# Designing a minibinder against the ribonuclease VapC

The target, VapC from Tsukamurella: MTFHALDSSVLLPMLMNWHPAHDELRGSVRLVESVLPSHVLLEAFSVLTRLPAPHRISPAEASETIEDFGLQVIGFPTADMRTFIARLGAKGVRGGAIYDAFVGATAAHADVPLLTRDRRAIPTYEAVGATYRTV

The starting binder, 77 residues long: MEKLLEKFNSLSEEEQLELLEKMEKVYDEASGGHGAINVEMLLEFGFSLEQIFVMYVEILSEEYGMSEEELFEIFDQ

Predicted starting complex, target first:
Amino acid sequence: MTFHALDSSVLLPMLMNWHPAHDELRGSVRLVESVLPSHVLLEAFSVLTRLPAPHRISPAEASETIEDFGLQVIGFPTADMRTFIARLGAKGVRGGAIYDAFVGATAAHADVPLLTRDRRAIPTYEAVGATYRTV
Amino acid sequence: MEKLLEKFNSLSEEEQLELLEKMEKVYDEASGGHGAINVEMLLEFGFSLEQIFVMYVEILSEEYGMSEEELFEIFDQ
């Protein structure tokens, strides 16, 4: 059984039944083999609570939506955070890209490929040694 | 809101996209780079340019305290 991680570009359409890619992704991504990097939950919560009307939902509803999806969460060890920061410095990752880097590093630590729809994040995923597949 | 929306709707689609990119930069600065929302993502989600504009006006005014005058100044940047 081969596991994979989802970034927010995959998770969000799967959470939102009105999203144009919802049905396609729910049909092709095997949830029983899916895990969520911890930061992806924060990203999803942030987006769900700030979408334009009429799709913005309350914090309580966003919490329930994410919890009801129920995927296993994987984390990045606190003991390795200083090494991760050093890697960001060595690779020149800066600003908002550090969060994509953290998602990628979390998947790489778990030794699972990261599913993504966000081609802009791919150079950052590569910088931190993540394996990825576009969906 | 109505005056801001009238000005936005008077712009061409290309000008509207340029304005939204400016608002995205203002939002990124105000949020310290922590914002997970951007114009490209919302267009992929199927939102209209007007819906995205209203969203940015609401966030910048209600969460970050920008006045109507400051919001109008973004059009001129």

The site combined three kinds of surface. Target loops offered hydrophobic and aromatic groups at M16, W18, H19, L51, P52 and H55. The arginines R50, R56 and R120 supplied positive charge, and the acids E43, D100 and D118 lay in the region of Y99.

The starting binder rested F45 and F47 on those loops and H34 on Y99, while its E63, E58 and E40 paired with R50, R56 and R120, respectively. Each mutant was compared with its parent, the best design up to that point. All the structures and binding effects that follow were computed, and none was measured.

## 1. E44K/Q51E

The predicted effect of E44K/Q51E was negative. The binder settled into a different pose, in which K44 formed salt bridges with the target's D100 and D118. Binder position 51 gave up its hydrogen bond to the backbone of target A53 and lay against P20 instead. Attractive new charge pairs were evidently no guarantee of a better complex.

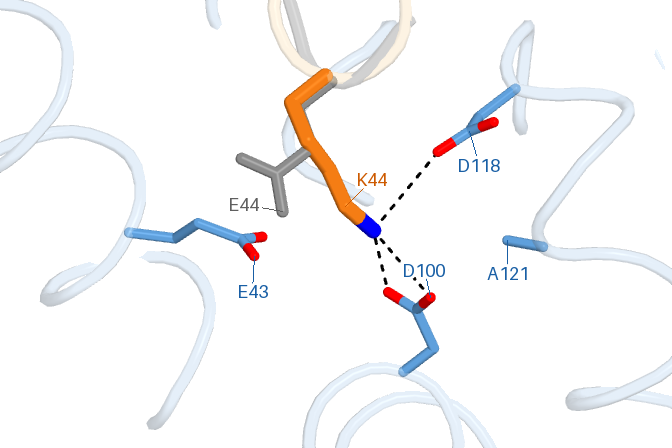
E44K near target E43, D100 and D118, with the old binder laid onto the new pose (old side chain gray, new one orange, target residues blue). These views use one predicted model apiece and draw its polar contacts as dashes; some don't hold up in repeat predictions, and the text doesn't count them.

## 2. L5V

L5V made no real difference to predicted binding. Position 5 sat in the binder's first helix, where neither leucine nor the smaller valine kept a steady contact with the target. The parent stayed.

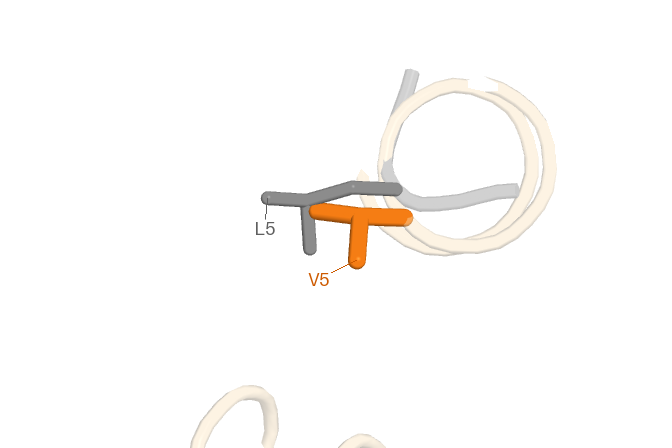
L5V, with no target residue near enough to be drawn.

## 3. Q51L/Y64E

For Q51L/Y64E, the predicted effect was strongly negative, and the mutant could not be placed reliably on the target. Both mutations fell in helix 4. Leucine lacked the amide with which binder Q51 had bonded to the backbone of target A53, and glutamate replaced a ring that had brushed target R50. Either loss could have mattered.

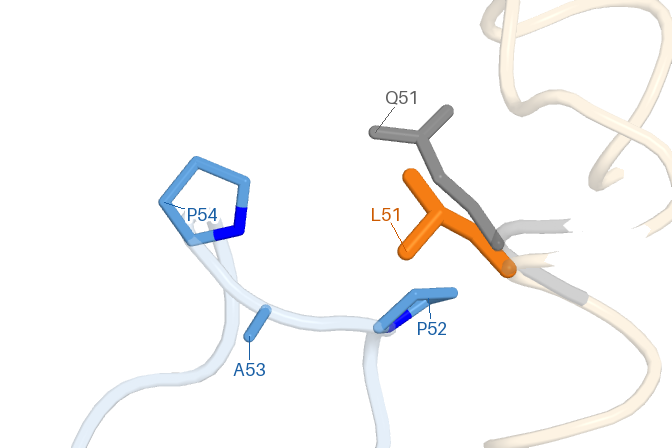
Q51L beside target P52, A53 and P54.

## 4. H34Q

On its own, H34Q had a negative predicted effect. Like histidine, glutamine in this binder loop lay against target Y99 and hydrogen-bonded to it, so the contacts did not explain the decline.

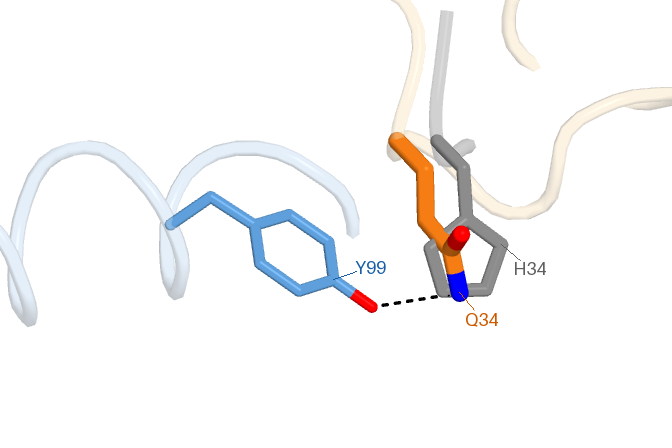
H34Q beside target Y99.

## 5. E40R/E44R

The double charge reversal E40R/E44R was strongly negative in the prediction, leaving no trustworthy pose. In the parent's helix 3, E40 had formed a salt bridge with target R120, while E44 had only grazed H19 and P20. Arginine at 40 would have put like charges face to face, a plausible cause, although E44R may have contributed.

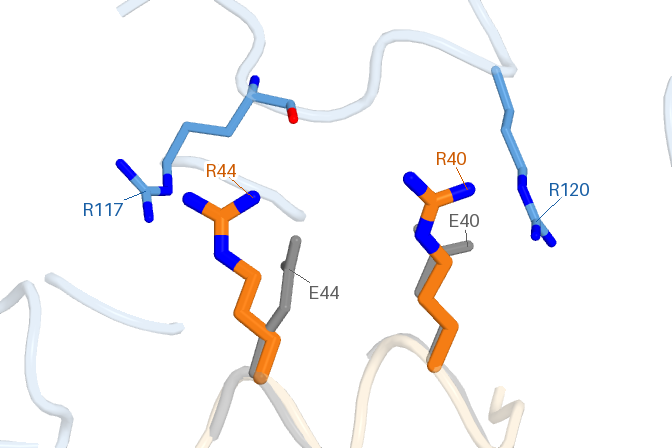
E44R and E40R near target R117 and R120, with the mutant laid onto the parent's pose.

## 6. F47W/I59Y

F47W/I59Y also had a large negative predicted effect, and no convincing complex emerged. Binder F47 had nestled among the target's W18, L51, P52 and H55, and binder I59 had leaned on R50. Both replacements were bulkier, so crowding was one possible explanation.

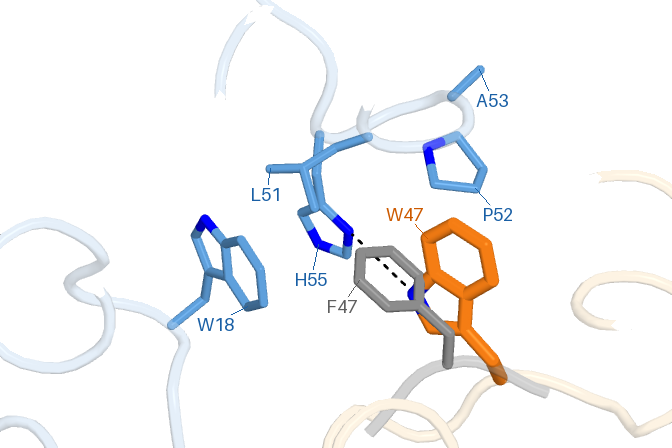
F47W among target W18, L51, P52, A53 and H55.

## 7. F45W/F47Y

The predicted effect of F45W/F47Y was positive, and this mutant became the parent. At the end of binder helix 3, W45 kept the packing against target L12, M16, W18, H19 and L51 and added a hydrogen bond to H19. In the following loop, Y47 let go of target L51 but held W18, P52 and H55, gaining a hydrogen bond to H55.

Elsewhere, binder Y64 gained a hydrogen bond to R50, while binder H34 lost its bond to Y99 and M41 left target V47. Rings bearing a polar group seemed to suit a hydrophobic patch edged with histidines, though the two mutations shared the credit.

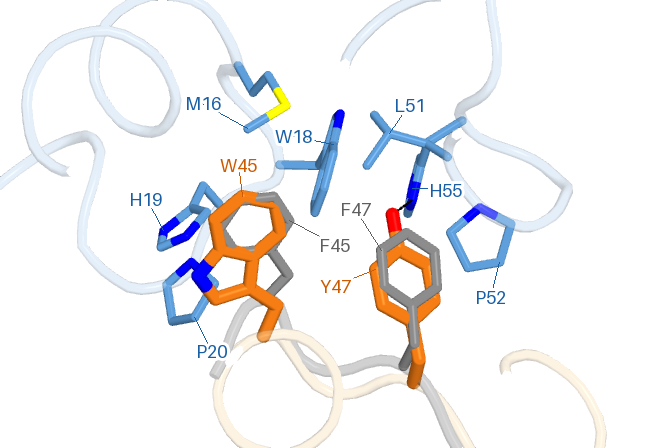
F45W and F47Y against target M16, W18, H19, P20, L51, P52 and H55.

## 8. H34F/Y47F

With H34F/Y47F the predicted effect was neutral, and the parent was kept. Binder F34 lost a hydrogen bond that histidine had been making to target H39, but packed against H39, S46 and Y99. Binder F47 traded the bond to target H55 for renewed contact with target L51. Extra packing may have offset the missing polar contacts.

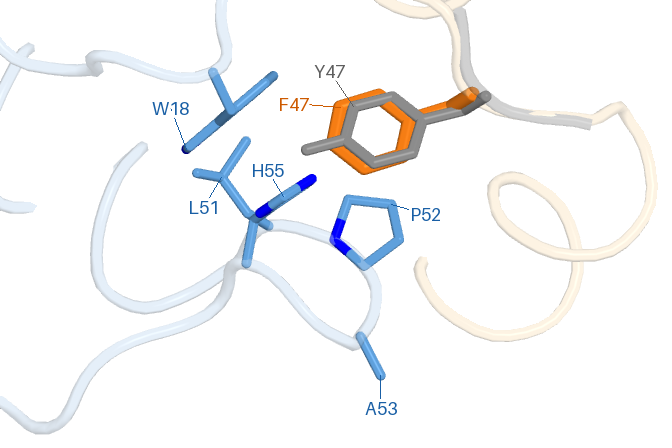
Y47F among target W18, L51, P52, A53 and H55.

## 9. A36K

A36K had a positive predicted effect and was carried forward. Alanine in this binder loop had scarcely reached the target's S8, E43 and V47. Lysine lay along E43 and formed salt bridges with D100 and D118. Here the gain belonged to a single mutation, most likely because a long, positively charged side chain could reach an acidic cluster that the methyl group had left unpaired.

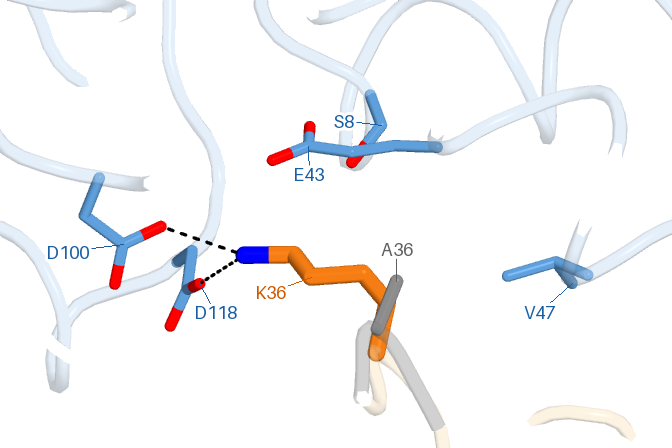
A36K among target S8, E43, V47, D100 and D118.

## 10. H34Q/I37L

H34Q/I37L came out positive in the prediction, making it the new parent. Binder Q34 still packed on target Y99, though without histidine's hydrogen bond. Binder I37 had been touching R50, and leucine, which branches farther from the backbone, reached target V47 as well.

That added packing was a tempting explanation, since H34Q alone had been unfavorable. But the background had changed since then, and I37L was not tested alone.

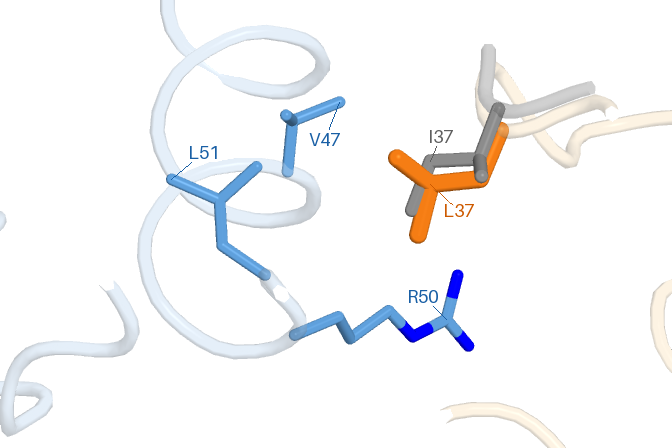
I37L beside target V47, R50 and L51.

## 11. G35N

Predicted binding was essentially unchanged by G35N. Although binder position 35 lay between two interface residues, neither glycine nor asparagine engaged the target steadily. The mutation was not kept.

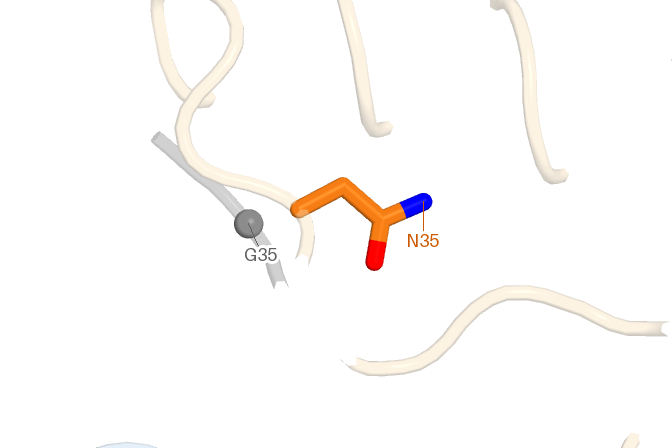
G35N, with no target residue within drawing distance.

## 12. E40D/Q51F

E40D/Q51F moved the prediction in the negative direction. Binder D40 kept the charge but, one methylene shorter, only grazed target R120. Binder F51 lay against target A53 without being able to hydrogen-bond to its backbone. Each mutation thus removed a polar link, and their costs could not be separated.

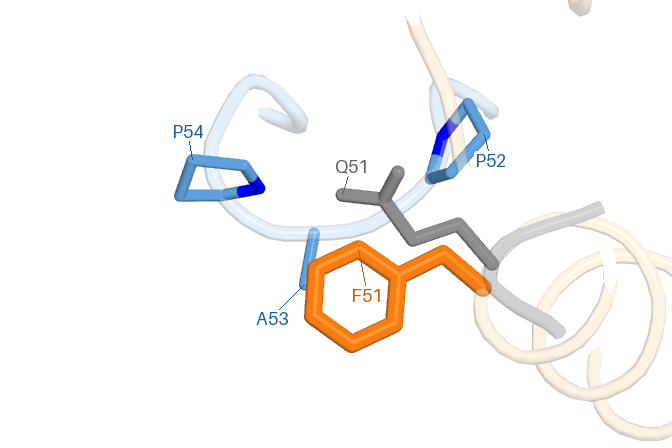
Q51F beside target P52, A53 and P54.

## 13. W45F/M55A

A strongly negative predicted effect followed W45F/M55A. Binder F45 still covered the target's M16, W18, H19 and L51, but lost the hydrogen bond to H19 and the contact with V47. Binder L37 also slipped off target V47. Alanine at binder position 55 still touched P52, with much less side chain to offer. Shrinking both residues probably loosened the hydrophobic center of the interface.

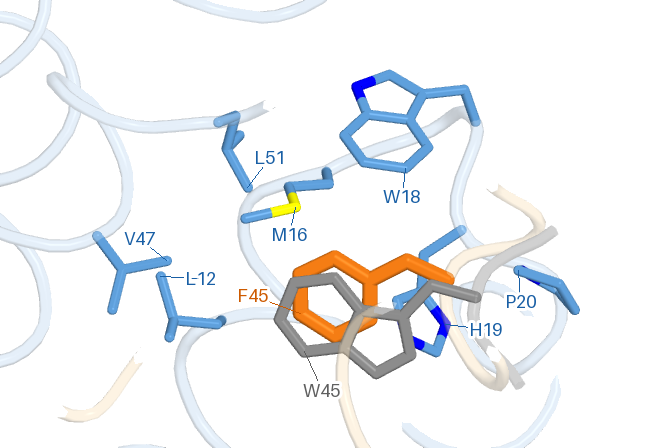
W45F among target L12, M16, W18, H19, P20, V47 and L51.

## 14. Q34H/Y47F

Restoring two starting residues with Q34H/Y47F had a negative predicted effect. Binder H34 regained its hydrogen bond to target Y99, while binder F47 lost the bond to target H55 and picked up target L51. The tyrosine hydroxyl may have been useful, but Y47F had also been part of a neutral mutant, so its value possibly depended on the accompanying changes.

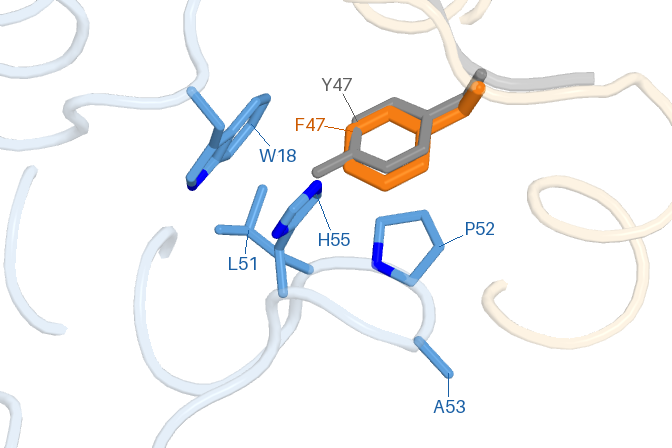
Y47F with target W18, L51, P52, A53 and H55.

## 15. Y47W/Q51A

The predicted effect of Y47W/Q51A was strongly negative. Binder W47 looked well connected, packing on the target's W18, L51, P52 and H55 and hydrogen-bonding to the backbone of P52 and A53. However, the bond to H55 disappeared, and binder A51, stripped of glutamine's bond to A53, made only glancing contact with P52. Whichever mutation did the damage, the new contacts did not make up for it.

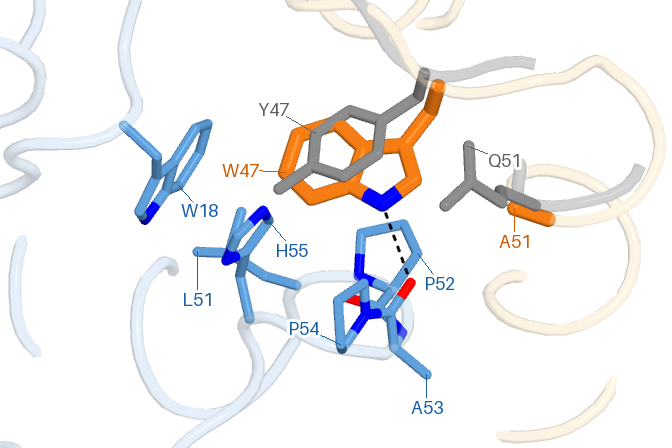
Y47W and Q51A along target W18, L51, P52, A53, P54 and H55.

## 16. Q51N/M55L

Conservative as it looked, Q51N/M55L was strongly negative in the prediction. Binder N51 retained an amide but was apparently too short to reach the backbone of target A53. Binder L55 packed on P52, as methionine had.

The changes spread beyond these positions. Binder Y27 and Y64 both lost their hydrogen bonds to target R50, while binder E62 gained a salt bridge to it and W45 met target L12. Disturbing the arrangement around R50 may have added to the cost.

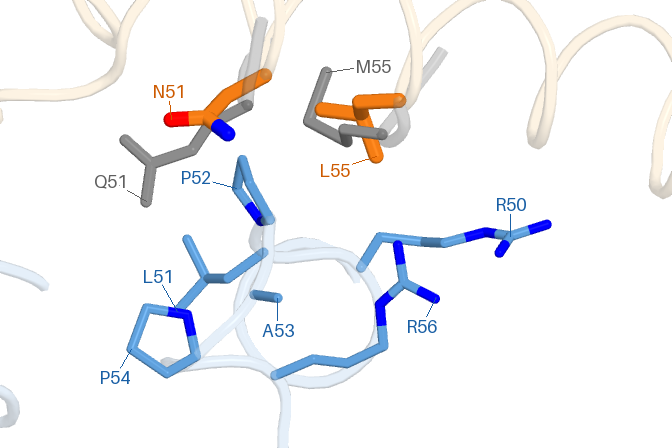
M55L and Q51N near target R50, L51, P52, A53, P54 and R56.

## 17. L49R

L49R was neutral for predicted binding, so the parent remained. This position in binder helix 4 made no lasting target contact with either side chain, which probably explained why even a new charge was tolerated.

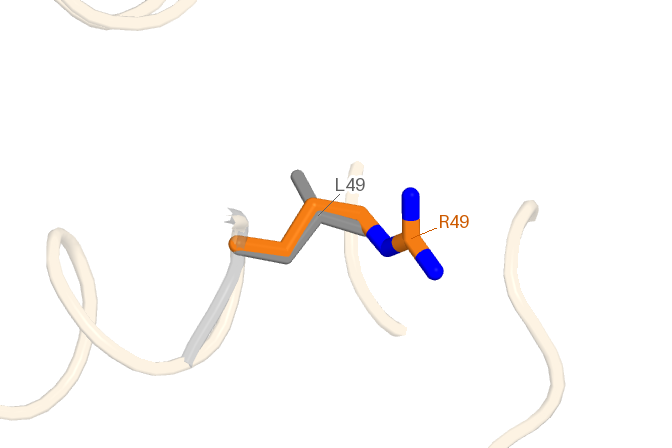
L49R, with no target residue close enough to appear.

## 18. Q34P/E40Q

For Q34P/E40Q, the predicted effect was negative. Binder position 34 left target Y99, and the proline touched G96 instead. Binder Q40 had glutamate's length without its charge, and it lost the salt bridge to R120 along with any steady target contact. Together with the aspartate mutant, this suggested that the bridge needed both reach and charge, although proline's constraint on the loop could also have hurt.

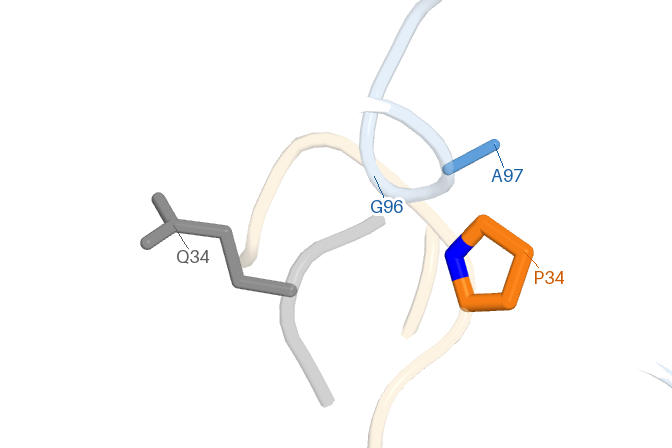
Q34P near target G96 and A97, with the old binder laid onto the new pose.

## 19. Y27M/E44S

Y27M/E44S gave a large negative predicted effect. From binder helix 2, Y27 had both packed on target R50 and hydrogen-bonded to it, and methionine did neither. Binder S44 merely brushed P20, as glutamate had. Elsewhere, binder M55 picked up R50 and L42 lost target P52. The missing tyrosine was the likelier cause, though it was not isolated.

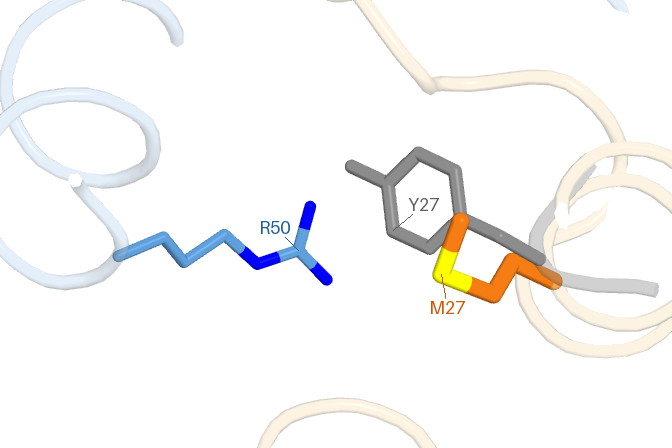
Y27M beside target R50.

## What the target wanted

The best design carried H34Q/A36K/I37L/F45W/F47Y. It was predicted to bind far better than the starting binder, with a confidently modelled interface.

Its sequence: MEKLLEKFNSLSEEEQLELLEKMEKVYDEASGGQGKLNVEMLLEWGYSLEQIFVMYVEILSEEYGMSEEELFEIFDQ

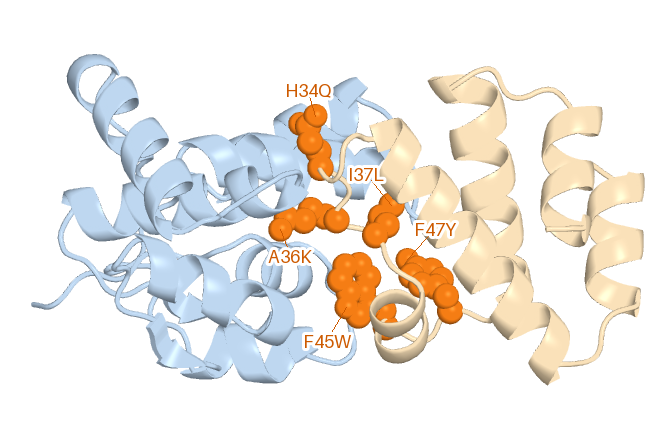
The final complex, with the target pale blue, the binder pale orange and the side chains that differ from the start as orange spheres.

The predictions favored aromatic rings with polar groups on the target's hydrophobic loops. Binder W45 covered M16, W18, H19, V47 and L51, and binder Y47 covered W18, P52 and H55, each hydrogen-bonding to a histidine. Aliphatic side chains completed the patch, with binder L37 on target V47 and binder L42 and M55 on P52.

They also favored complementary charges with enough reach. The clearest case was lysine at binder position 36, which in the final model paired with target E43 and D100. Binder glutamates 40, 58 and 63 met R120, R56 and R50. Target R50 was further enclosed by binder L37 and I59 and by hydrogen bonds from Y27 and Y64.

Glutamine at binder position 51 held the backbone of target A53, and every mutant that replaced it fared worse, as did every mutant that replaced E40. The predictions likewise disfavored mutants with tryptophan at 47, a changed M55, or the loss of Y27 or Y64. All of these involved paired mutations, so the individual blame remained uncertain. Binder position 34 packed on target Y99 with no consistently preferred side chain, and the mutations at 5, 35 and 49, out of contact with the target, made little predicted difference.